# Editing a nanobody against a Haliangium ochraceum XRE-family transcriptional regulator

Target, possibly a single domain of the regulator: MSRELATTIGNAVRDGRKAFGLTQEQAAERLDICVDYYGRVERGIAIPSVSMLRRLAVAFGLDGNVLLGLSDADLDTSA

Starting nanobody, numbered sequentially along its chain: DVQLQASGGGSVQAGGSLRLSCVASQNISSIETMGWYRQVPGSQRERVALILTDLTSYAGSVEGRFTISRDNAKNSIYLQMNNLKPEDSAVYYCRAFADYSYWGQGTQVTVSS

Modelled complex:
Amino acid sequence: MSRELATTIGNAVRDGRKAFGLTQEQAAERLDICVDYYGRVERGIAIPSVSMLRRLAVAFGLDGNVLLGLSDADLDTSA
Amino acid sequence: DVQLQASGGGSVQAGGSLRLSCVASQNISSIETMGWYRQVPGSQRERVALILTDLTSYAGSVEGRFTISRDNAKNSIYLQMNNLKPEDSAVYYCRAFADYSYWGQGTQVTVSS
């Protein structure tokens, strides 16, 4: 489960970075973090803290439900 | 709180152009990421374009036809939509990624064949 979540987060973050045409080095610089750490996040090796996950989502315009692997079905019961 | 007001929608024939505007209630210079989404009834909102300070990102279906831009002095982002197609018909929403995610009201775009 945590490995699947780490991979889901990593894939979404990588897709977000690539959509803006950034290298891993450029992305890490914009986030003021180590590029080795950033790379481990993208590869699903490191799971970012809640605070770091929020920074990634804000920087790349990522949906929280996508980062957490949640579908609209998982979220669409508010009524 | 960031309040967003989208405008510029309308009806146009295929091949035409429209320019959407989104005005924020506060200074957007500190908001790094903003964007445009669209929704057809019965479907999820889909990302159309994002702007991260000076970088842009587009959905594949609109790349080369749409251009997102940002004017911090006017607290606004824009979406220039060229060579419009019937499949571009949707309600368009602007979004700001700030302390929370904020959405504007939708503006309808209708493209007739």

All structures and binding outcomes here were predicted by computation, not measured.

## Step 1: Ser57→Tyr, Ala98→Leu, Tyr100→Val

In the starting binder, CDR2's Ser57 packed against target Ala19 and Phe20. In CDR3, Ala98 hydrogen-bonded through its backbone to target Arg54, which Tyr100 only grazed.

The binder carrying these edits was predicted to underperform the baseline, the starting design, which was kept. No reliable pose emerged. Added bulk at 57 or 98 may have crowded the interface.

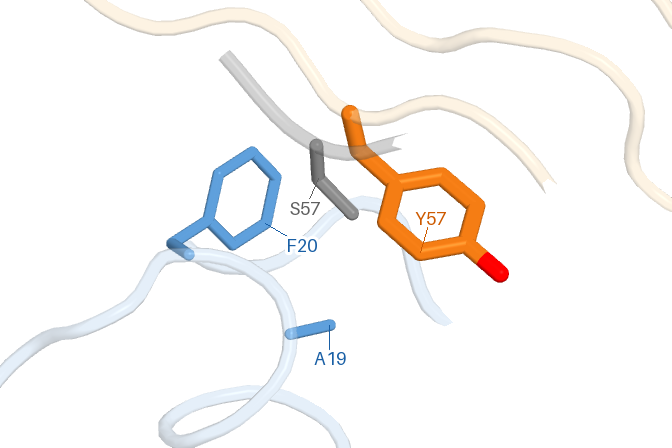
Ser57→Tyr beside target Ala19 and Phe20, with the old side chain gray, the new one orange and target residues blue. Throughout, dashed lines are the polar contacts of just the one model drawn; the description keeps to bonds found in a majority of the models.

## Step 2: Thr53→Asp, Tyr100→Phe

Thr53, in CDR2, hydrogen-bonded to target Arg30, while Tyr100 lay at the fringe near target Arg54.

In terms of predicted binding, the pair made the binder superior to the baseline and was carried forward. Asp53 formed a salt bridge with Arg30, and binder Leu52 now packed against that arginine too. Phe100 stayed peripheral, and binder Arg95 lost its salt bridge to target Asp63. The new charge pairing is the likeliest explanation, though it was not tested alone.

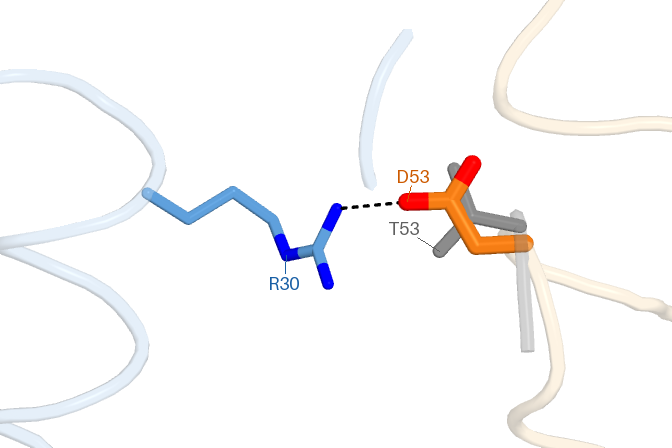
Thr53→Asp beside target Arg30.

## Step 3: Thr33→Asn, Thr56→Arg

CDR1's Thr33 hydrogen-bonded to the backbone of target Val58 and Ala59. CDR2's Thr56 brushed target Ala19 and Phe20.

The binder with both edits was a weaker predicted hit, so the baseline stood. Its placement was uncertain. Asparagine lacks threonine's branched shape and methyl group and may have fitted poorly, but the long, charged Arg56 could equally have been responsible.

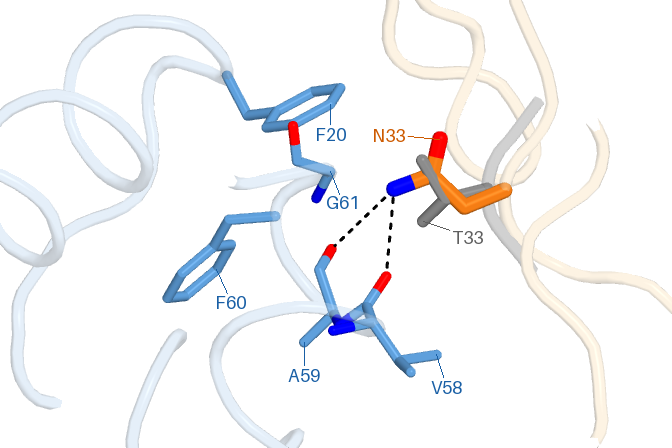
Thr33→Asn with target Phe20 and Val58 through Gly61.

## Step 4: Leu52→Phe, Asp53→Glu, Leu55→Tyr

All three edits fell in CDR2. Leu52 packed against target Phe20, Arg30 and Phe60, Asp53 paired with Arg30, and Leu55 rested on target Phe20 and Leu22.

In the prediction, the edits appeared to compromise binding severely, and they were dropped. The model could not settle on a pose. Each side chain had grown, so the loop may have become too bulky to fit around Phe20.

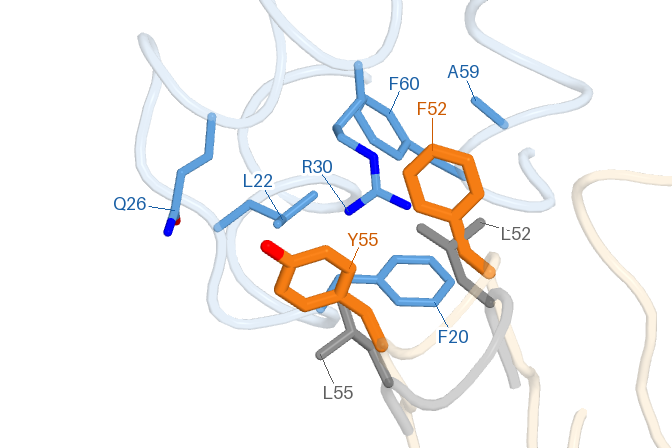
Leu52→Phe and Leu55→Tyr near target Phe20, Leu22, Arg30 and Phe60.

## Step 5: Thr33→Val, Leu55→Arg

Thr33 offered its hydroxyl to the target backbone at Val58 and Ala59, while Leu55 made nonpolar contact with target Phe20 and Leu22.

For this pair, the model expected binding to rise, and the variant became the baseline. Val33, shaped like threonine but nonpolar, packed against target Phe60 and Gly61. Arg55 kept the leucine's packing and added hydrogen bonds to the backbone of target Phe20 and Gly21, despite lying near the like-charged target Arg30. Binder Arg95 regained its bridge to target Asp63, while Leu52 lost touch with Phe60. Either edit could have helped.

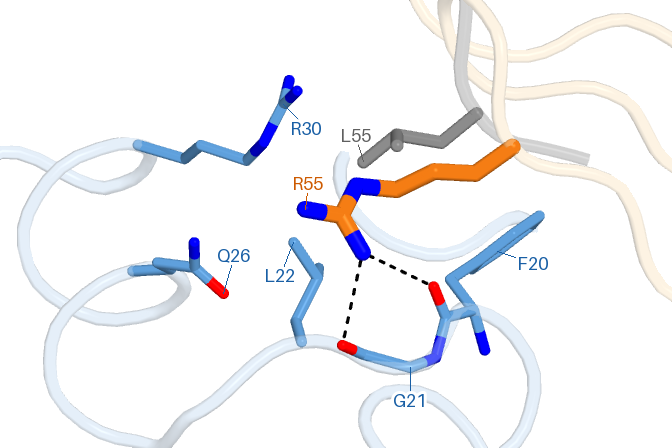
Leu55→Arg with target Phe20, Gly21, Leu22 and Arg30.

## Step 6: Thr56→Ser, Phe100→Thr

Binder Thr56 skimmed target Ala19 and Phe20, and Phe100 made only glancing contact with target Arg54.

This variant was predicted to roughly match the baseline, which stayed in place. Ser56 and Thr100 were as marginal as their predecessors, suggesting that these positions contributed little.

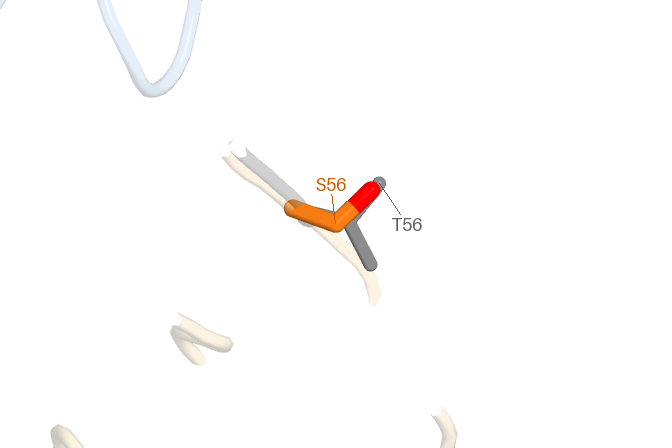
Thr56→Ser, with no target residue close enough to be drawn.

## Step 7: Ile31→Ser, Ser57→Asn

Ile31, in CDR1, had no consistent contact with the target. Ser57 lay against target Ala19 and Phe20.

The two edits presumably made the binder superior in modelled binding, and both were kept. Ser31 just reached target Arg30, Asn57 retained both of the serine's contacts, and binder Val33 now also packed against Phe20. A snugger fit around that ring may explain the gain, although the changes in contact were modest.

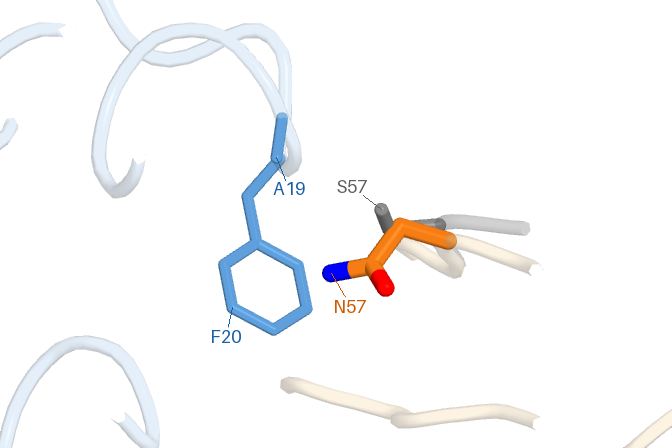
Ser57→Asn beside target Ala19 and Phe20.

## Step 8: Ser31→Asp, Val33→Thr, Leu50→Trp

Ser31 grazed target Arg30. Val33 packed against target Phe20, Phe60 and Gly61, and CDR2's Leu50 also pressed on Phe20.

The triple variant was a far weaker predicted hit and was discarded. It had no dependable pose. Threonine at 33 had been compatible with earlier poses, so suspicion falls more on the large Trp50 crowding Phe20, though nothing isolated it.

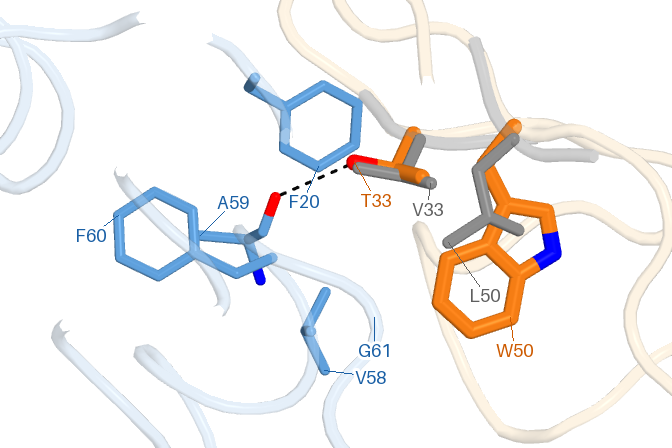
Val33→Thr and Leu50→Trp around target Phe20 and Val58 through Gly61.

## Step 9: Arg55→Tyr, Asn57→Gly

Arg55 hydrogen-bonded to the backbone of target Phe20 and Gly21 and packed against Phe20 and Leu22. Asn57 covered target Ala19 and Phe20.

These edits appeared to compromise predicted binding badly, leaving the baseline unchanged. No convincing complex was found. A rigid tyrosine probably could not copy arginine's reach to the backbone, and glycine would remove side-chain packing while loosening the loop.

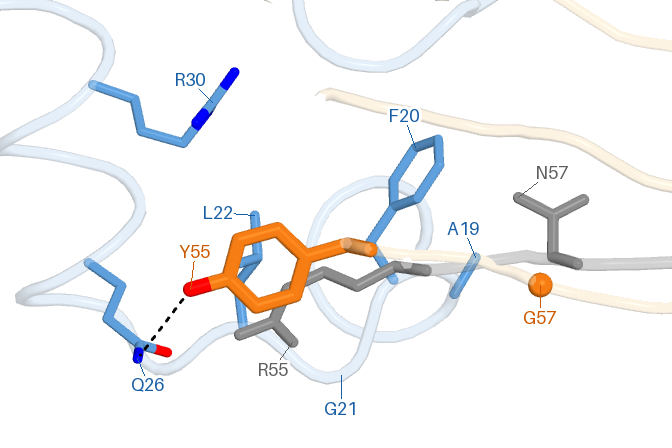
Arg55→Tyr and Asn57→Gly near target Ala19 through Leu22.

## Step 10: Ser31→Asn, Arg95→Tyr

Ser31 was in faint contact with target Arg30, whereas CDR3's Arg95 formed a salt bridge with target Asp63.

The model expected binding to fall steeply, and neither edit was kept. The pose was unresolved. Tyrosine cannot supply the charge that complements Asp63, making it the likelier cause.

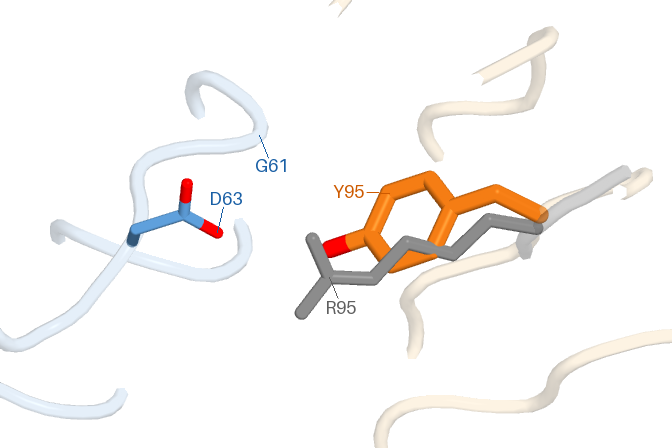
Arg95→Tyr near target Gly61 and Asp63, with the variant laid onto the earlier design's pose.

## Step 11: Thr56→Ser, Ala98→Val, Phe100→Thr

Thr56 brushed target Ala19 and Phe20. By now Ala98 lightly touched target Val58, and Phe100 packed against target Arg54.

The binder carrying all three was predicted to outperform the baseline and replaced it. Ser56 and Val98 kept those light contacts, while Thr100 only grazed Arg54, so the contacts did not explain the gain. The edits at 56 and 100 had been neutral in step 6, which hints at Val98, but the baseline had changed in between.

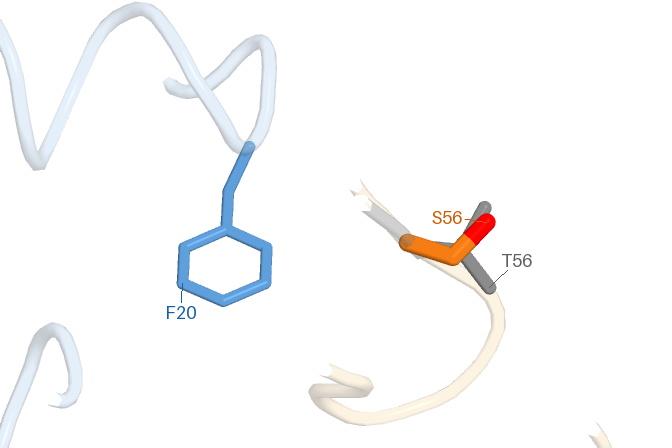
Thr56→Ser near target Phe20.

## Step 12: Arg55→His

Binder Arg55 lay across target Phe20 and Leu22, hydrogen-bonding to the backbone of Phe20 and Gly21, with target Arg30 nearby.

In terms of predicted binding, histidine made the binder inferior, and arginine stayed. His55 preserved the packing and the bond to Phe20 but lost the bond to Gly21. Arginine's longer reach and extra hydrogen bonding apparently outweighed any repulsion from Arg30.

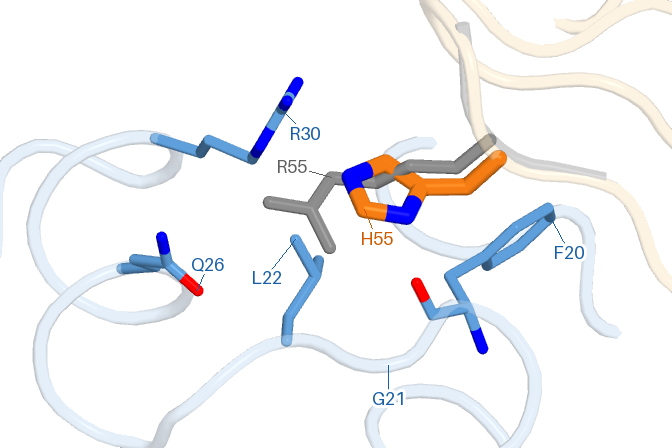
Arg55→His with target Phe20, Gly21, Leu22 and Arg30.

## Step 13: Leu52→Arg, Phe97→Arg

Leu52 packed against target Phe20 and Arg30, and CDR3's Phe97 against target Val58 and Gly61.

The binder with two new arginines was a much weaker predicted hit and was set aside. It could not be placed with confidence. Both edits put charge into nonpolar contacts, and Arg52 might also have been repelled by Arg30.

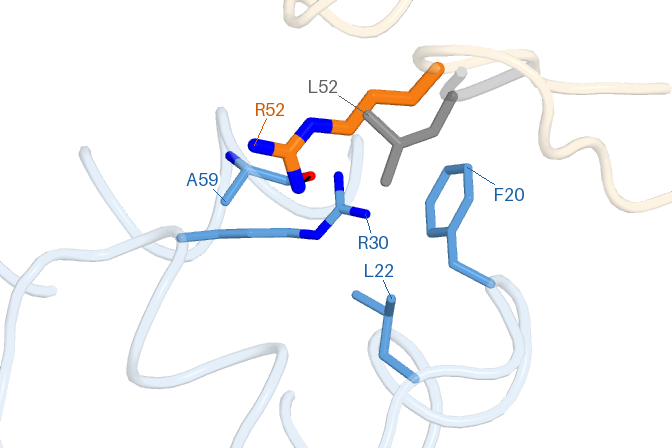
Leu52→Arg near target Phe20, Leu22, Arg30 and Ala59.

## Step 14: Arg55→Leu, Asp99→Tyr

Arg55 combined packing with hydrogen bonds to the backbone of target Phe20 and Gly21. CDR3's Asp99 used its own backbone to hydrogen-bond to target Arg54.

The pair appeared to compromise modelled binding, and the baseline was retained. Leu55 packed against target Phe20 and Leu22 but made no hydrogen bonds. Tyr99 kept the backbone bond and added packing on Arg54. The lost bonds at 55 would fit step 12, although removing a negative charge near Arg54 may also have mattered.

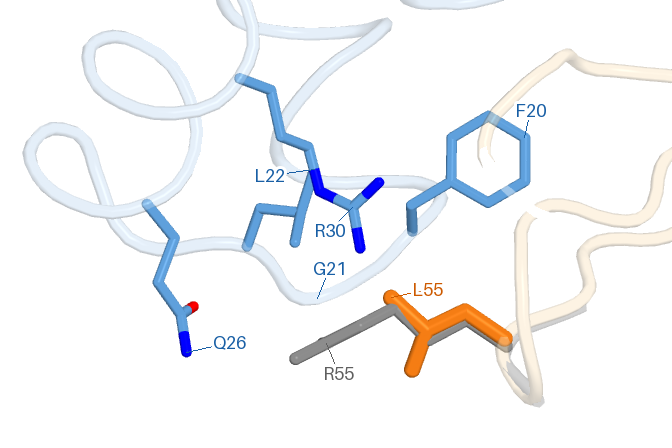
Arg55→Leu with target Phe20, Gly21, Leu22 and Arg30.

## Step 15: Glu32→Asn

Glu32, in CDR1, made no lasting contact with the target.

For this edit, the model expected binding to rise, and it was carried forward. Asn32 had no stable contact either, but the binder's framework engaged the target's C-terminal tail. Arg45 made a backbone-to-backbone hydrogen bond with target Asp76, and Arg47 made one with target Asp74, along with a salt bridge. The effect was presumably indirect, perhaps because a less negative binder better suited this acidic tail.

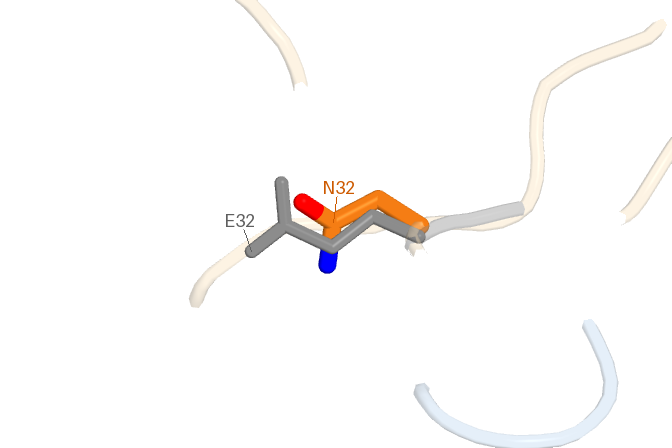
Glu32→Asn, with no target residue near enough to be drawn.

## Step 16: Arg95→Tyr, Phe97→Val

Binder Arg95 now formed salt bridges with both target Asp63 and Asp76. Phe97 rested on target Val58 and Gly61.

This variant was predicted to underperform the baseline by a wide margin and was dropped. Tyr95 packed against Gly61 and hydrogen-bonded to its backbone, but both salt bridges were gone. The smaller Val97 reached only Val58. Binder Arg45 and Arg47 lost their bonds to the tail, though Gln44 picked up target Asp72. Together with step 10, this suggested that 95 needs its charge, but neither step changed it alone.

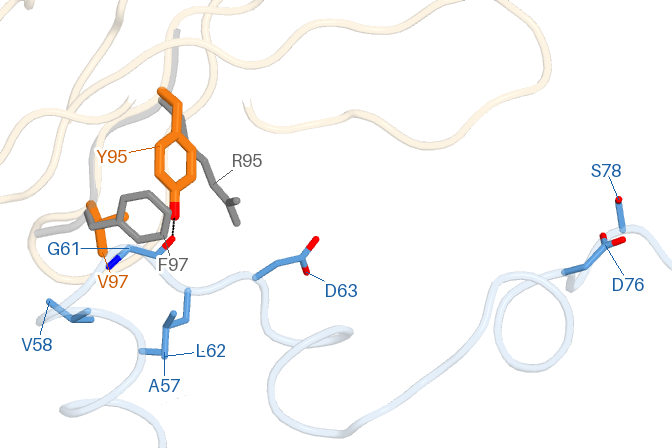
Arg95→Tyr and Phe97→Val near target Val58, Gly61, Asp63 and Asp76.

## Step 17: Leu52→Gln

Binder Leu52 sat against target Phe20 and Arg30.

Glutamine presumably made the binder inferior in computed binding, so leucine remained. Gln52 kept both contacts and even added a hydrogen bond to the backbone of target Ala59, but the bonds from binder Arg45 and Arg47 to the tail disappeared. One new bond may not have repaid the cost of placing a polar amide against Phe20.

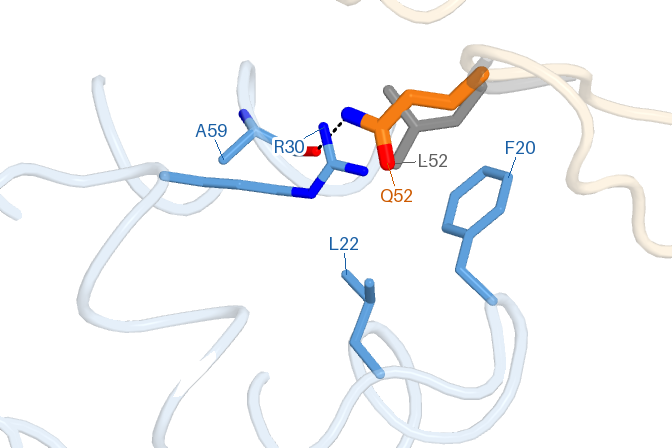
Leu52→Gln with target Phe20, Leu22, Arg30 and Ala59.

## Step 18: Val33→Lys, Asp99→Asn

Val33 nestled against target Phe20, Phe60 and Gly61, and Asp99's backbone hydrogen-bonded to target Arg54.

The binder with these edits was a far weaker predicted hit, and the baseline held. No credible pose was obtained. Asparagine could in principle keep a backbone bond, so the long, charged lysine in a nonpolar site is the likelier cause.

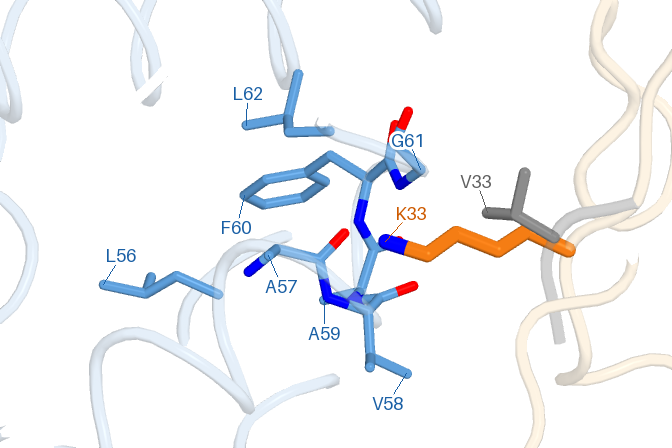
Val33→Lys near target Val58 through Gly61, with the variant laid onto the earlier design's pose.

## The final design

The best design came from step 15: DVQLQASGGGSVQAGGSLRLSCVASQNISSSNVMGWYRQVPGSQRERVALILDDRSNYAGSVEGRFTISRDNAKNSIYLQMNNLKPEDSAVYYCRAFVDTSYWGQGTQVTVSS

It differed from the start by Ile31→Ser, Glu32→Asn, Thr33→Val, Thr53→Asp, Leu55→Arg, Thr56→Ser, Ser57→Asn, Ala98→Val and Tyr100→Thr. It was predicted to bind far better, with a confidently modelled interface.

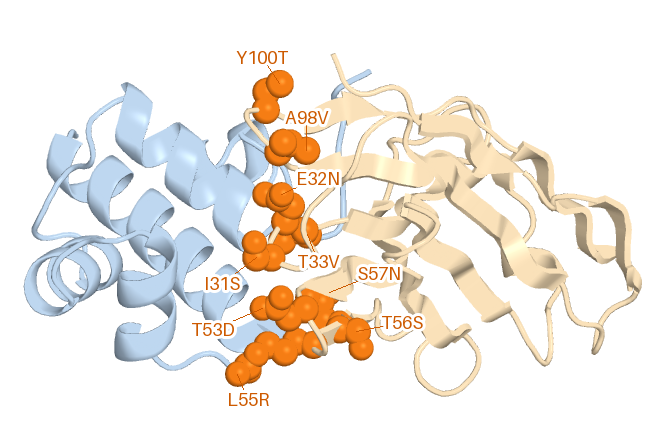
The final complex, with the target pale blue, the binder pale orange and side chains that differ from the start as orange spheres.

## What this target wants from a binder

The predictions favor compact nonpolar side chains around target Phe20: valine at binder position 33 and leucines at 50 and 52. They also favor Phe97 against target Val58 and Gly61, and a modest side chain such as asparagine at 57, beside target Ala19.

Around this core, they favor binder Asp53 paired with target Arg30, Arg95 with target Asp63 and Asp76, and Arg47 with target Asp74. Position 55 is best served by arginine, which both packs and hydrogen-bonds to the target backbone. The binder's backbone at 99 holds target Arg54, and framework Tyr37, Gln44, Arg45 and Trp103 line the tail. Neutral asparagine is preferred to glutamate at 32, while 56 and 100 tolerate small polar residues.

The predictions disfavor glutamine at 52 and histidine at 55. With less certainty, since these edits came in combinations, they also disfavor new aromatic bulk around Phe20, positive charge at 33, 52 or 97, and the loss of Arg95.